# Course Notes: A Minibinder Against Protein MucA

Target, protein MucA from Cyanophyceae: MHASDAGCVTHLSSGDPGSPPEATGPAVIDLQRLLVPDPRGCLLLRVAGESMRDAGIHHGDLLIVDRRLEPRPGLVVVALLEEGFTVKRLAGRGARLWLEAAHPAYPALPLPPDRAVRIWGVATHVVHPC

Starting binder, the first reference: MESFIEEFDKAIEKYEEFLKNDGKVENEGEFIIEAGDQRITVEYWVDDYGDPWLMITVEKIKR

Co-folded model of the target and the binder:
Amino acid sequence: MHASDAGCVTHLSSGDPGSPPEATGPAVIDLQRLLVPDPRGCLLLRVAGESMRDAGIHHGDLLIVDRRLEPRPGLVVVALLEEGFTVKRLAGRGARLWLEAAHPAYPALPLPPDRAVRIWGVATHVVHPC
Amino acid sequence: MESFIEEFDKAIEKYEEFLKNDGKVENEGEFIIEAGDQRITVEYWVDDYGDPWLMITVEKIKR
């Protein structure tokens, strides 16, 4: 028994649901709720390519994308281009915006107002095996 | 031939209709769109707990 003895019995009236009998903390970590607090506002994206490698995002990774978050410079975003989806870091200076890869072989992509680009959402988590 | 953006917007319109119907199973869907060197699969469903999901899978196709 490696857990603390405090609160070893689940509190029936006001305790956390699903608490284990031997601990005062949560009984189960709900990874889905930790990563995806609201499924209606989020989506899952399976990544292709290596343009974000130096940000720790690799081919085949699963991204958690939140459509409710406002895109701001510094955030990793999912954008719709005429050529398909892209995952990039949003960057900006004043009114000028562009998308940056996290890989030296990929150039920045300017976002002028007349380009058919839509920022779909903000990537909040990446899941991949070590 | 429609652009990727137009095809994707159609898929999302269906997903948004699916959400308005509380994610009933009979409305779940799958759309496959090719754009440039990508194949994009858009899928939506409701899980056993009643939560709706939108999954987008991007694959590179050989060119």
């Amino acid at each position: 028994m490696h857990a603390s003895d405090a609160g070893c019995v689940t509190h029936l009236s006001s305790g956390d649901p699903g608490s284990p009998p031997e601990a005062t903390g949560p009984a189960v970590i709900d990874l889905q709720r930790l990563l995806v607090p609201d499924p209606r506002g989020c989506l899952l994206l399976r990544v292709a390519g290596e343009s974000m490698r130096d940000a720790g995002i690799h081919h085949g990774d699963l991204l958690i994308v939140d459509r409710r978050l406002e895109p701001r410079p510094g955030l990793v975003v999912v954008a719709l281009l005429e050529e398909g989806f892209t995952v990039k870091r949003l960057a900006g200076r004043g009114a000028r915006l562009w998308l940056e890869a996290a890989h030296p072989a990929y150039p920045a992509l300017p976002l002028p107002p007349d380009r058919a680009v839509r920022i779909w959402g903000v990537a909040t988590h990446v899941v991949h095996p070590c | 031939m429609e652009s990727f953006i137009e095809e994707f917007d159609k898929a999302i319109e269906k997903y948004e209709e699916f959400l308005k119907n509380d994610g009933k199973v009979e409305n779940e869907g799958e759309f496959i769109i090719e754009a440039g060197d990508q194949r994009i699969t858009v899928e939506y469903w409701v899980d056993d707990y009643g939560d709706p999901w939108l999954m987008i899978t991007v694959e590179k196709i050989k060119r």

All structures and all effects on binding in these notes were computed, not measured in the laboratory.

## An Outer Loop and Helix 1

The first variant carried one mutation, Asp48 to Tyr, in a binder loop. Asp48 had no steady contact with the target. The change was expected to make little difference to binding, and the reference stayed as it was. Tyr48 found no steady contact either. A large aromatic ring probably adds little where there is no target surface for it to cover.

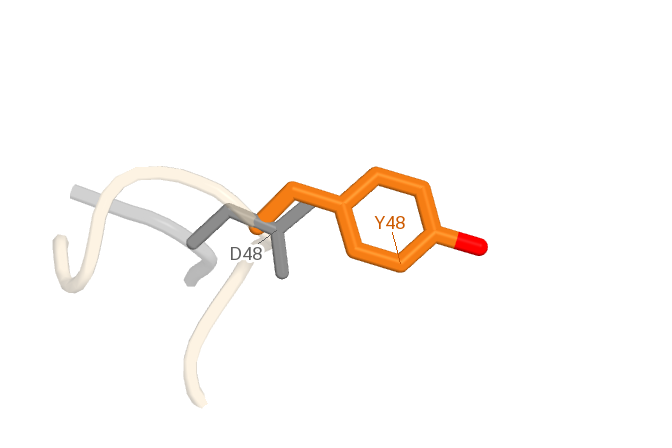
Close-up of Asp48 to Tyr, with the old side chain in gray and the new one in orange; no target residue is close enough to be drawn. Here and below, any dashes link polar atoms that lie close in one sampled model; the text follows the consensus of the predictions, so the two can differ.

The next variant combined three mutations: Phe8 to Tyr and Glu16 to Ala in helix 1, and Asp22 to Ile in the loop that follows. In the reference, Phe8 lay against the target's Leu80, Phe85 and Trp120. Glu16 formed a salt bridge with the target's Arg67, and Asp22 sat at the margin of Arg40. Together the three were expected to hurt binding, so the reference was kept. The modelled complex was too uncertain for new contacts to be read. One plausible factor is the loss of two negative charges that had faced target arginines, though the three mutations cannot be separated.

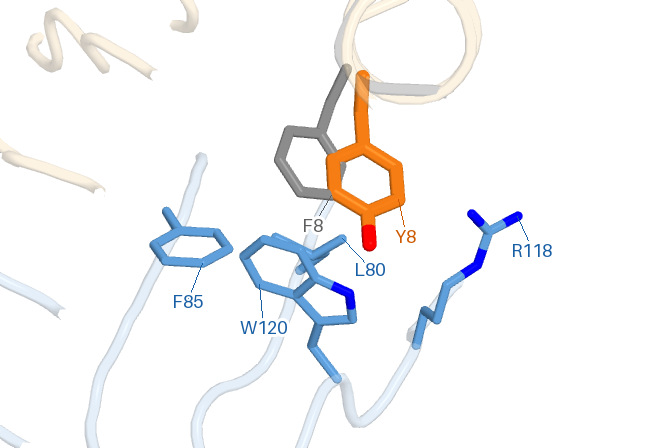
Close-up of Phe8 to Tyr near the target's Leu80, Phe85, Arg118 and Trp120.

## Strand 1, the Start of Helix 1 and the Middle of Strand 3

Two mutations came next: Leu19 to Met in helix 1 and Ala35 to Ser in strand 1. Leu19 had only grazed the target's Arg40, and Ala35 had lain at the edge of Glu82, Glu83 and Gly84. The pair was expected to leave binding about the same, and the reference did not change. Met19 now rested against Arg40, while Ser35 kept only a marginal contact with Glu83. Elsewhere, the binder's Gln38 lost its contact with Gly84. Both replacements were close in size to the originals, which may be why so little changed.

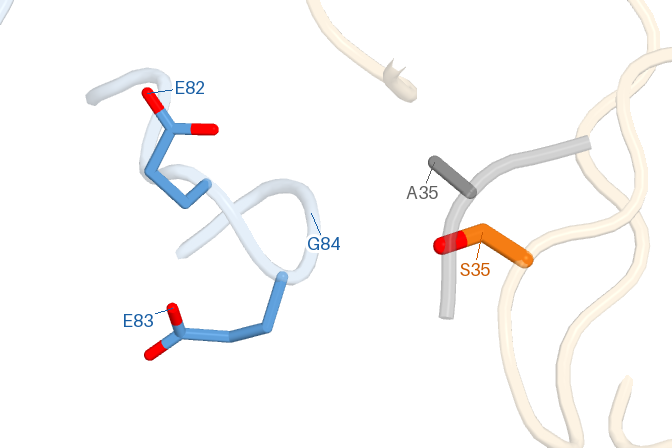
Close-up of Ala35 to Ser beside the target's Glu82, Glu83 and Gly84.

Another variant joined Phe4 to Lys in helix 1, Gly36 to Lys in a loop and Met55 to Ala in strand 3. Phe4 had covered the target's Leu80, Gly84 and Phe85. Gly36 had only skirted Glu83, and Met55 had packed against Leu44 and Arg46. This combination was expected to hurt, and the reference was retained. No trustworthy arrangement of the new side chains emerged. A likely contributor is that Lys4 put a charge where a nonpolar side chain had met Leu80 and Phe85, but Met55 was also cut short in the same variant.

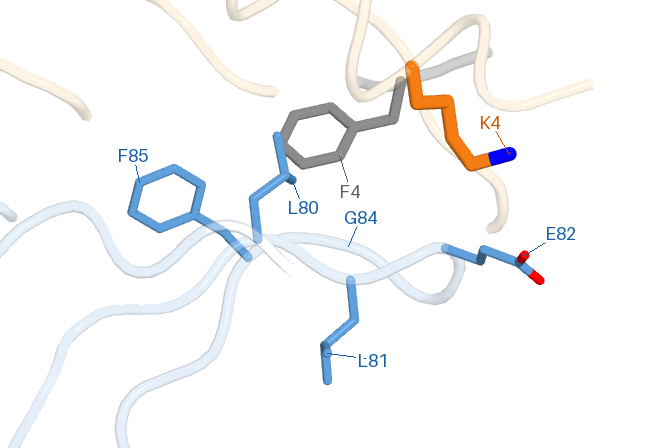
Close-up of Phe4 to Lys near the target's Leu80, Leu81, Glu82, Gly84 and Phe85.

## The End of Strand 3, Helix 1 and a Neighboring Loop

Gly23 to Ala, in a loop, was paired with Thr57 to Asp in strand 3. Gly23 had no steady contact with the target, whereas Thr57 packed against the target's Arg46. The variant was expected to help binding, and it became the new reference. Ala23 still touched nothing steadily. Asp57 stayed against Arg46 and added a salt bridge to it. That pairing of opposite charges is the likelier source of the gain, although Gly23 to Ala was not tested alone.

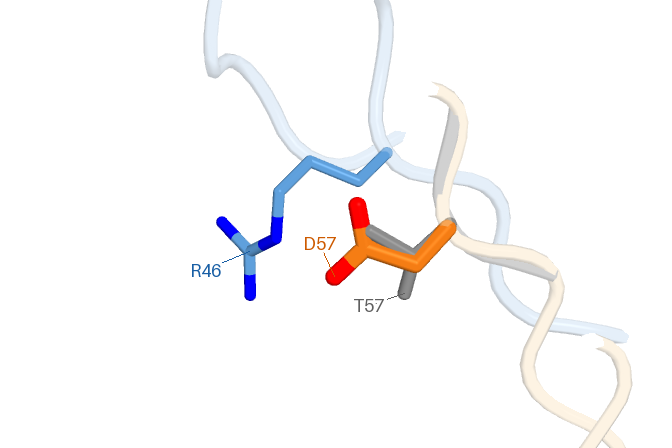
Close-up of Thr57 to Asp beside the target's Arg46.

A single mutation followed: Ala11 to Val in helix 1, at a position with no steady target contact. On its own, this change was expected to help, and the variant became the reference. Val11 made no steady contact of its own. The difference appeared at the binder's Ile5, which now also packed against the target's Leu80 and Ala116. The bulkier Val11 may have acted indirectly, through the binder itself, but the contacts do not show how.

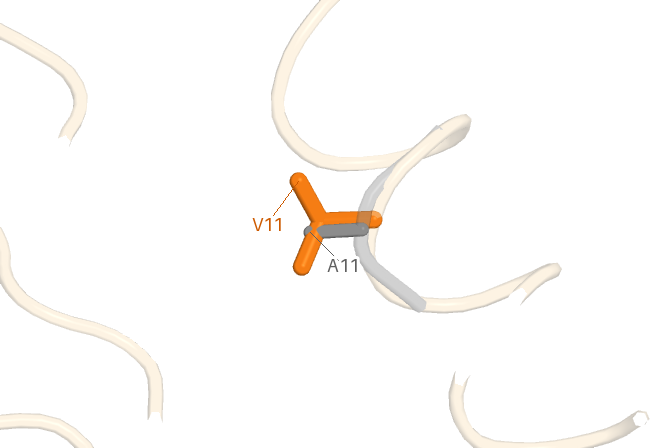
Close-up of Ala11 to Val; no target residue is close enough to be drawn.

Asp37 to Asn, also tested alone, lay in a loop without steady target contact. Binding was expected to be much the same, and the reference stood. Asn37 remained clear of the target, and Ile5 lost its contact with Ala116. Removing a charge that faced no target residue probably costs little.

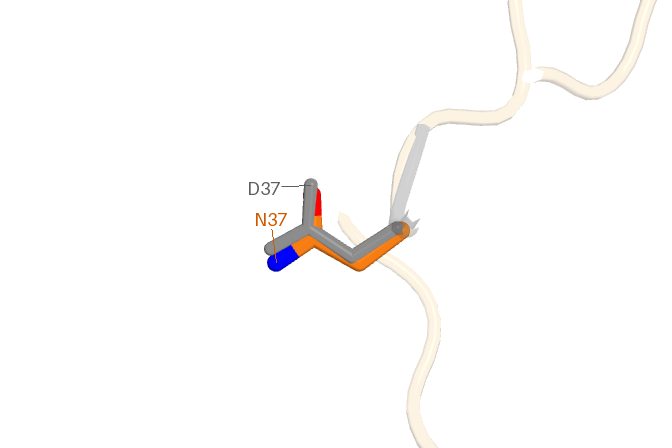
Close-up of Asp37 to Asn; no target residue is close enough to be drawn.

Three helix 1 positions then changed at once: Phe4 to Met, Asp9 to Glu and Glu16 to Leu. Phe4 covered Leu80, Gly84 and Phe85 of the target, Asp9 formed a salt bridge with Arg118, and Glu16 now sat at the margin of Arg67. The variant was expected to hurt binding badly, and the reference was kept. Met4 packed against the target's Glu82, and its backbone hydrogen-bonded to the same residue. Glu9 kept the salt bridge and also packed on Arg118. Leu16 remained marginal to Arg67, where the missing negative charge may have mattered. The three effects could not be told apart.

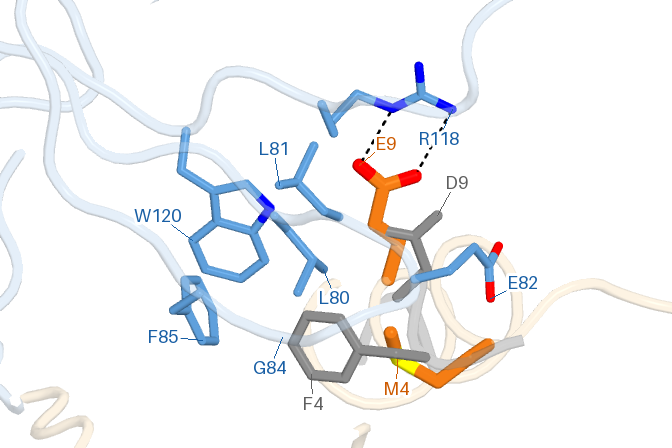
Close-up of Phe4 to Met and Asp9 to Glu near the target's Leu80, Leu81, Glu82, Gly84, Phe85, Arg118 and Trp120.

## Strands 2 and 3, Helix 1 and Strand 1

The next combination was Ile40 to Val in strand 2, with Met55 to Asp and Lys60 to Ala in strand 3. Ile40 packed on the target's Phe85, Met55 on Leu44, Arg46 and Leu62, and Lys60 on Ala48. Binding was expected to be hurt severely, and the reference did not move. The new contacts could not be modelled with confidence. Asp55 placed a negative charge beside two leucines, a poor match that its neighbor Arg46 may not have offset. The other two mutations may also have contributed.

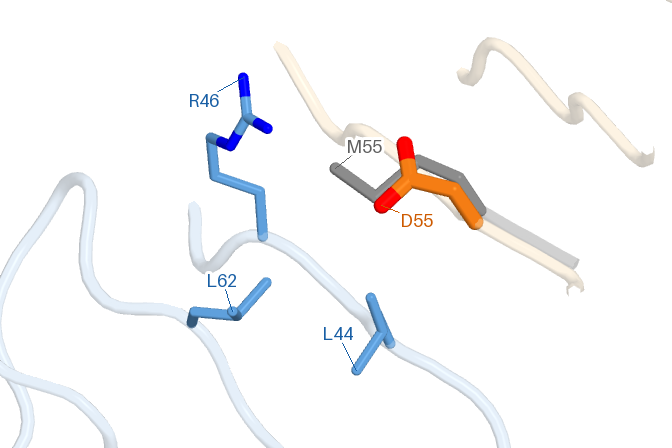
Close-up of Met55 to Asp near the target's Leu44, Arg46 and Leu62.

Asp9 to Asn and Ile12 to Lys were then made together in helix 1. Asp9 held its salt bridge with the target's Arg118, and Ile12 packed against Trp120. Despite these losses, the variant was expected to be roughly neutral, and the reference remained. Asn9 had no steady contact, and Lys12 only brushed Trp120. Meanwhile, Ile5 gave up Leu80 and Ala116 for Glu82 and Arg118, and the binder's Leu54 reached Trp120. These new contacts may have offset the lost ones.

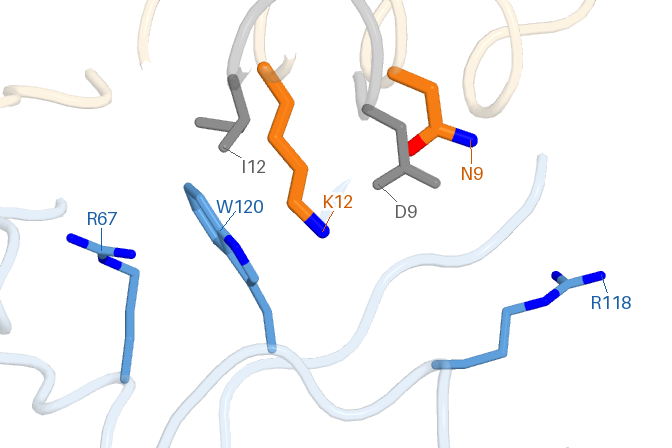
Close-up of Ile12 to Lys and Asp9 to Asn near the target's Arg67, Arg118 and Trp120.

Ile33 to Leu was a single mutation in strand 1, away from any steady target contact. It was expected to have no clear effect, and the reference was unchanged. Leu33 did not meet the target, though Phe4 lost its contact with Leu80. Ile and Leu are alike in size and polarity, which fits the result.

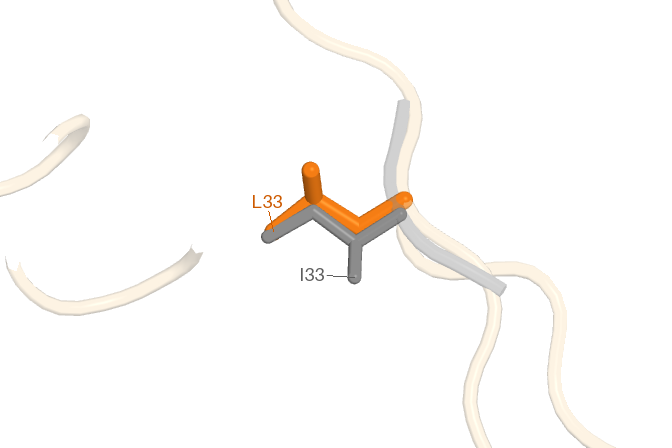
Close-up of Ile33 to Leu; no target residue is close enough to be drawn.

## Helix 1 and Strand 3 Together

One variant brought together Ile5 to Met in helix 1 and, in strand 3, Asp51 to Asn and Val58 to Arg. Ile5 packed on the target's Leu80, Leu81 and Ala116, and Asp51 on Pro39. Val58 packed on Ala48 and Phe85, and its backbone paired with that of Arg46. The set was expected to hurt binding greatly, so the reference was kept. Met5 held its contacts and added Glu82, and Asn51 stayed on Pro39. The side chain of Arg58 hydrogen-bonded to the backbone of Ala48 and Phe85, but the backbone pairing with Arg46 was gone, as was Asp57's salt bridge. A second positive charge near Arg46 is one possible reason.

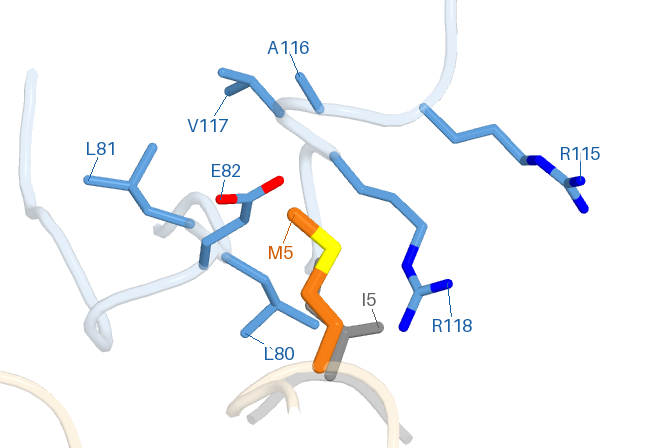
Close-up of Ile5 to Met near the target's Leu80, Leu81, Glu82, Ala116, Val117 and Arg118.

Val25 to Pro, in a loop without steady contact, was combined with Asp57 to Thr, which restored the starting residue in strand 3. Asp57 packed on the target's Arg46 and formed a salt bridge with it. The variant was expected to hurt, and the reference held. Thr57 still packed on Arg46 but could not form the salt bridge, and Lys60 lost Ala48. The missing charge pair is a reasonable explanation, though Pro25 may have played a part.

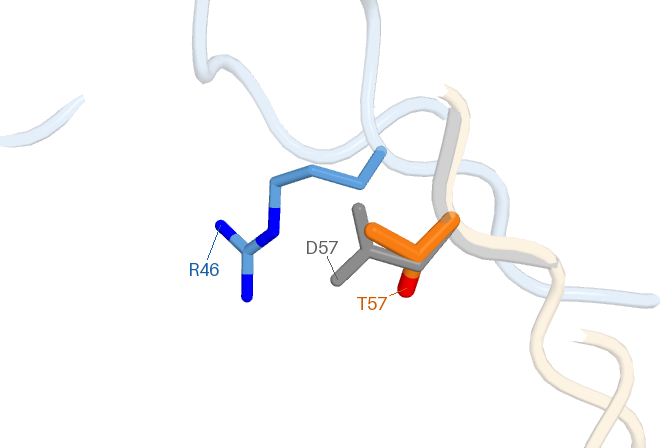
Close-up of Asp57 to Thr beside the target's Arg46.

The following variant held Phe8 to Leu, Asp9 to Gln and Asp57 to Phe. Phe8 lay on Leu80, Phe85 and Trp120 of the target, while Asp9 and Asp57 formed salt bridges with Arg118 and Arg46. It was expected to hurt binding strongly, and the reference stayed. The model gave no dependable contacts for the three replacements. Phe57 could not supply the negative charge that had faced Arg46, which may be part of the cause.

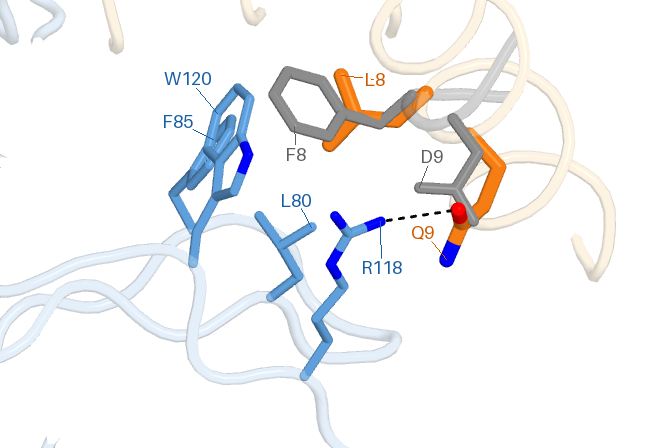
Close-up of Phe8 to Leu and Asp9 to Gln near the target's Leu80, Phe85, Arg118 and Trp120.

## Position 5, Strand 2 and the Start of the Chain

Ile5 to Tyr in helix 1 was paired with Ile40 to Gln in strand 2. Ile5 packed on the target's Leu80, Leu81 and Ala116, and Ile40 on Phe85. The pair was expected to hurt binding, and the reference was retained. Tyr5 actually gained contacts: it also packed on Glu82 and Arg118, and its side chain hydrogen-bonded to the backbone of Leu80, Glu82 and Ala116. Gln40 was left at the margin of Glu83, Gly84 and Phe85. A polar side chain suits Phe85 less well than Ile does, which may have outweighed the gains at Tyr5.

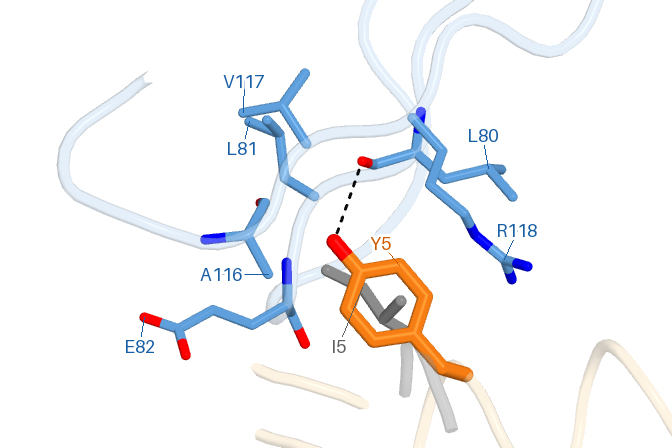
Close-up of Ile5 to Tyr near the target's Leu80, Leu81, Glu82, Ala116, Val117 and Arg118.

A further variant combined Met1 to Gly, Phe4 to Val and Asn27 to Asp. Met1 and Asn27, both in loops, had no steady target contact, while Phe4 covered Leu80, Gly84 and Phe85. This variant was expected to help binding greatly, and it became the reference. Val4 packed on the target's Glu82, and its backbone hydrogen-bonded to that residue. Ser3 also hydrogen-bonded to Glu82, and Ile5 reached Val117, while Asp57 lost its salt bridge but still packed on Arg46. Gly1 and Asp27 made no steady contact. The new polar contact from Ser3 may have helped, but Met4 had made the same contacts as Val4 in a much poorer variant, so position 4 alone does not explain the result.

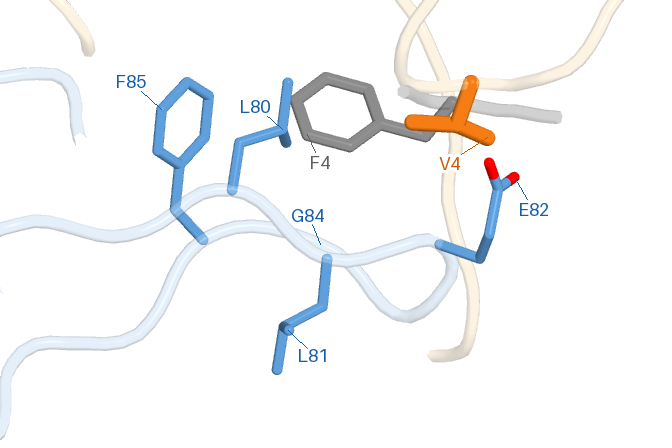
Close-up of Phe4 to Val near the target's Leu80, Leu81, Glu82, Gly84 and Phe85.

That variant was the best design overall, and it was expected to bind far better than the starting binder.

Best design: GESVIEEFDKVIEKYEEFLKNDAKVEDEGEFIIEAGDQRITVEYWVDDYGDPWLMIDVEKIKR

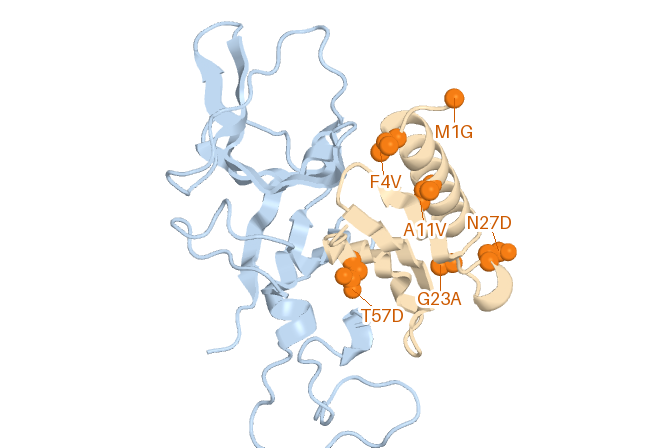
The whole final complex, with the target in pale blue, the binder in pale orange and the side chains that differ from the start as orange spheres.

## What This Target Wants From a Binder

The predictions favored nonpolar side chains along helix 1, facing the target's Leu80, Leu81, Phe85 and Trp120. Phe suited position 8; both Tyr and Leu there came in weaker variants. Ile was the safest choice at position 5, since Met and Tyr gained contacts without a better overall result. At position 4, Val belonged to the best design and Lys to a poorer one. Val11 helped on its own without touching the target.

In strands 2 and 3, the predictions favored Ile40 against Phe85, Met55 against Leu44 and Leu62, and Val58 against Ala48 and Phe85. Every replacement tried at these positions came in a weaker variant, always with other mutations. Trp53, which was never changed, covered Gln32, Val36, Pro39 and Leu44.

Acidic side chains suited two of the target's arginines: Asp57 at Arg46 and Glu16 at Arg67. Asp9 at Arg118 looked less critical, because Asn9 was tolerated alongside Lys12.

The choices to avoid were a charge among the leucines, a positive charge near Arg46 and a polar side chain against Phe85. More contacts did not guarantee a better prediction, and most of these lessons rest on combined mutations, so single changes would be the natural way to test them.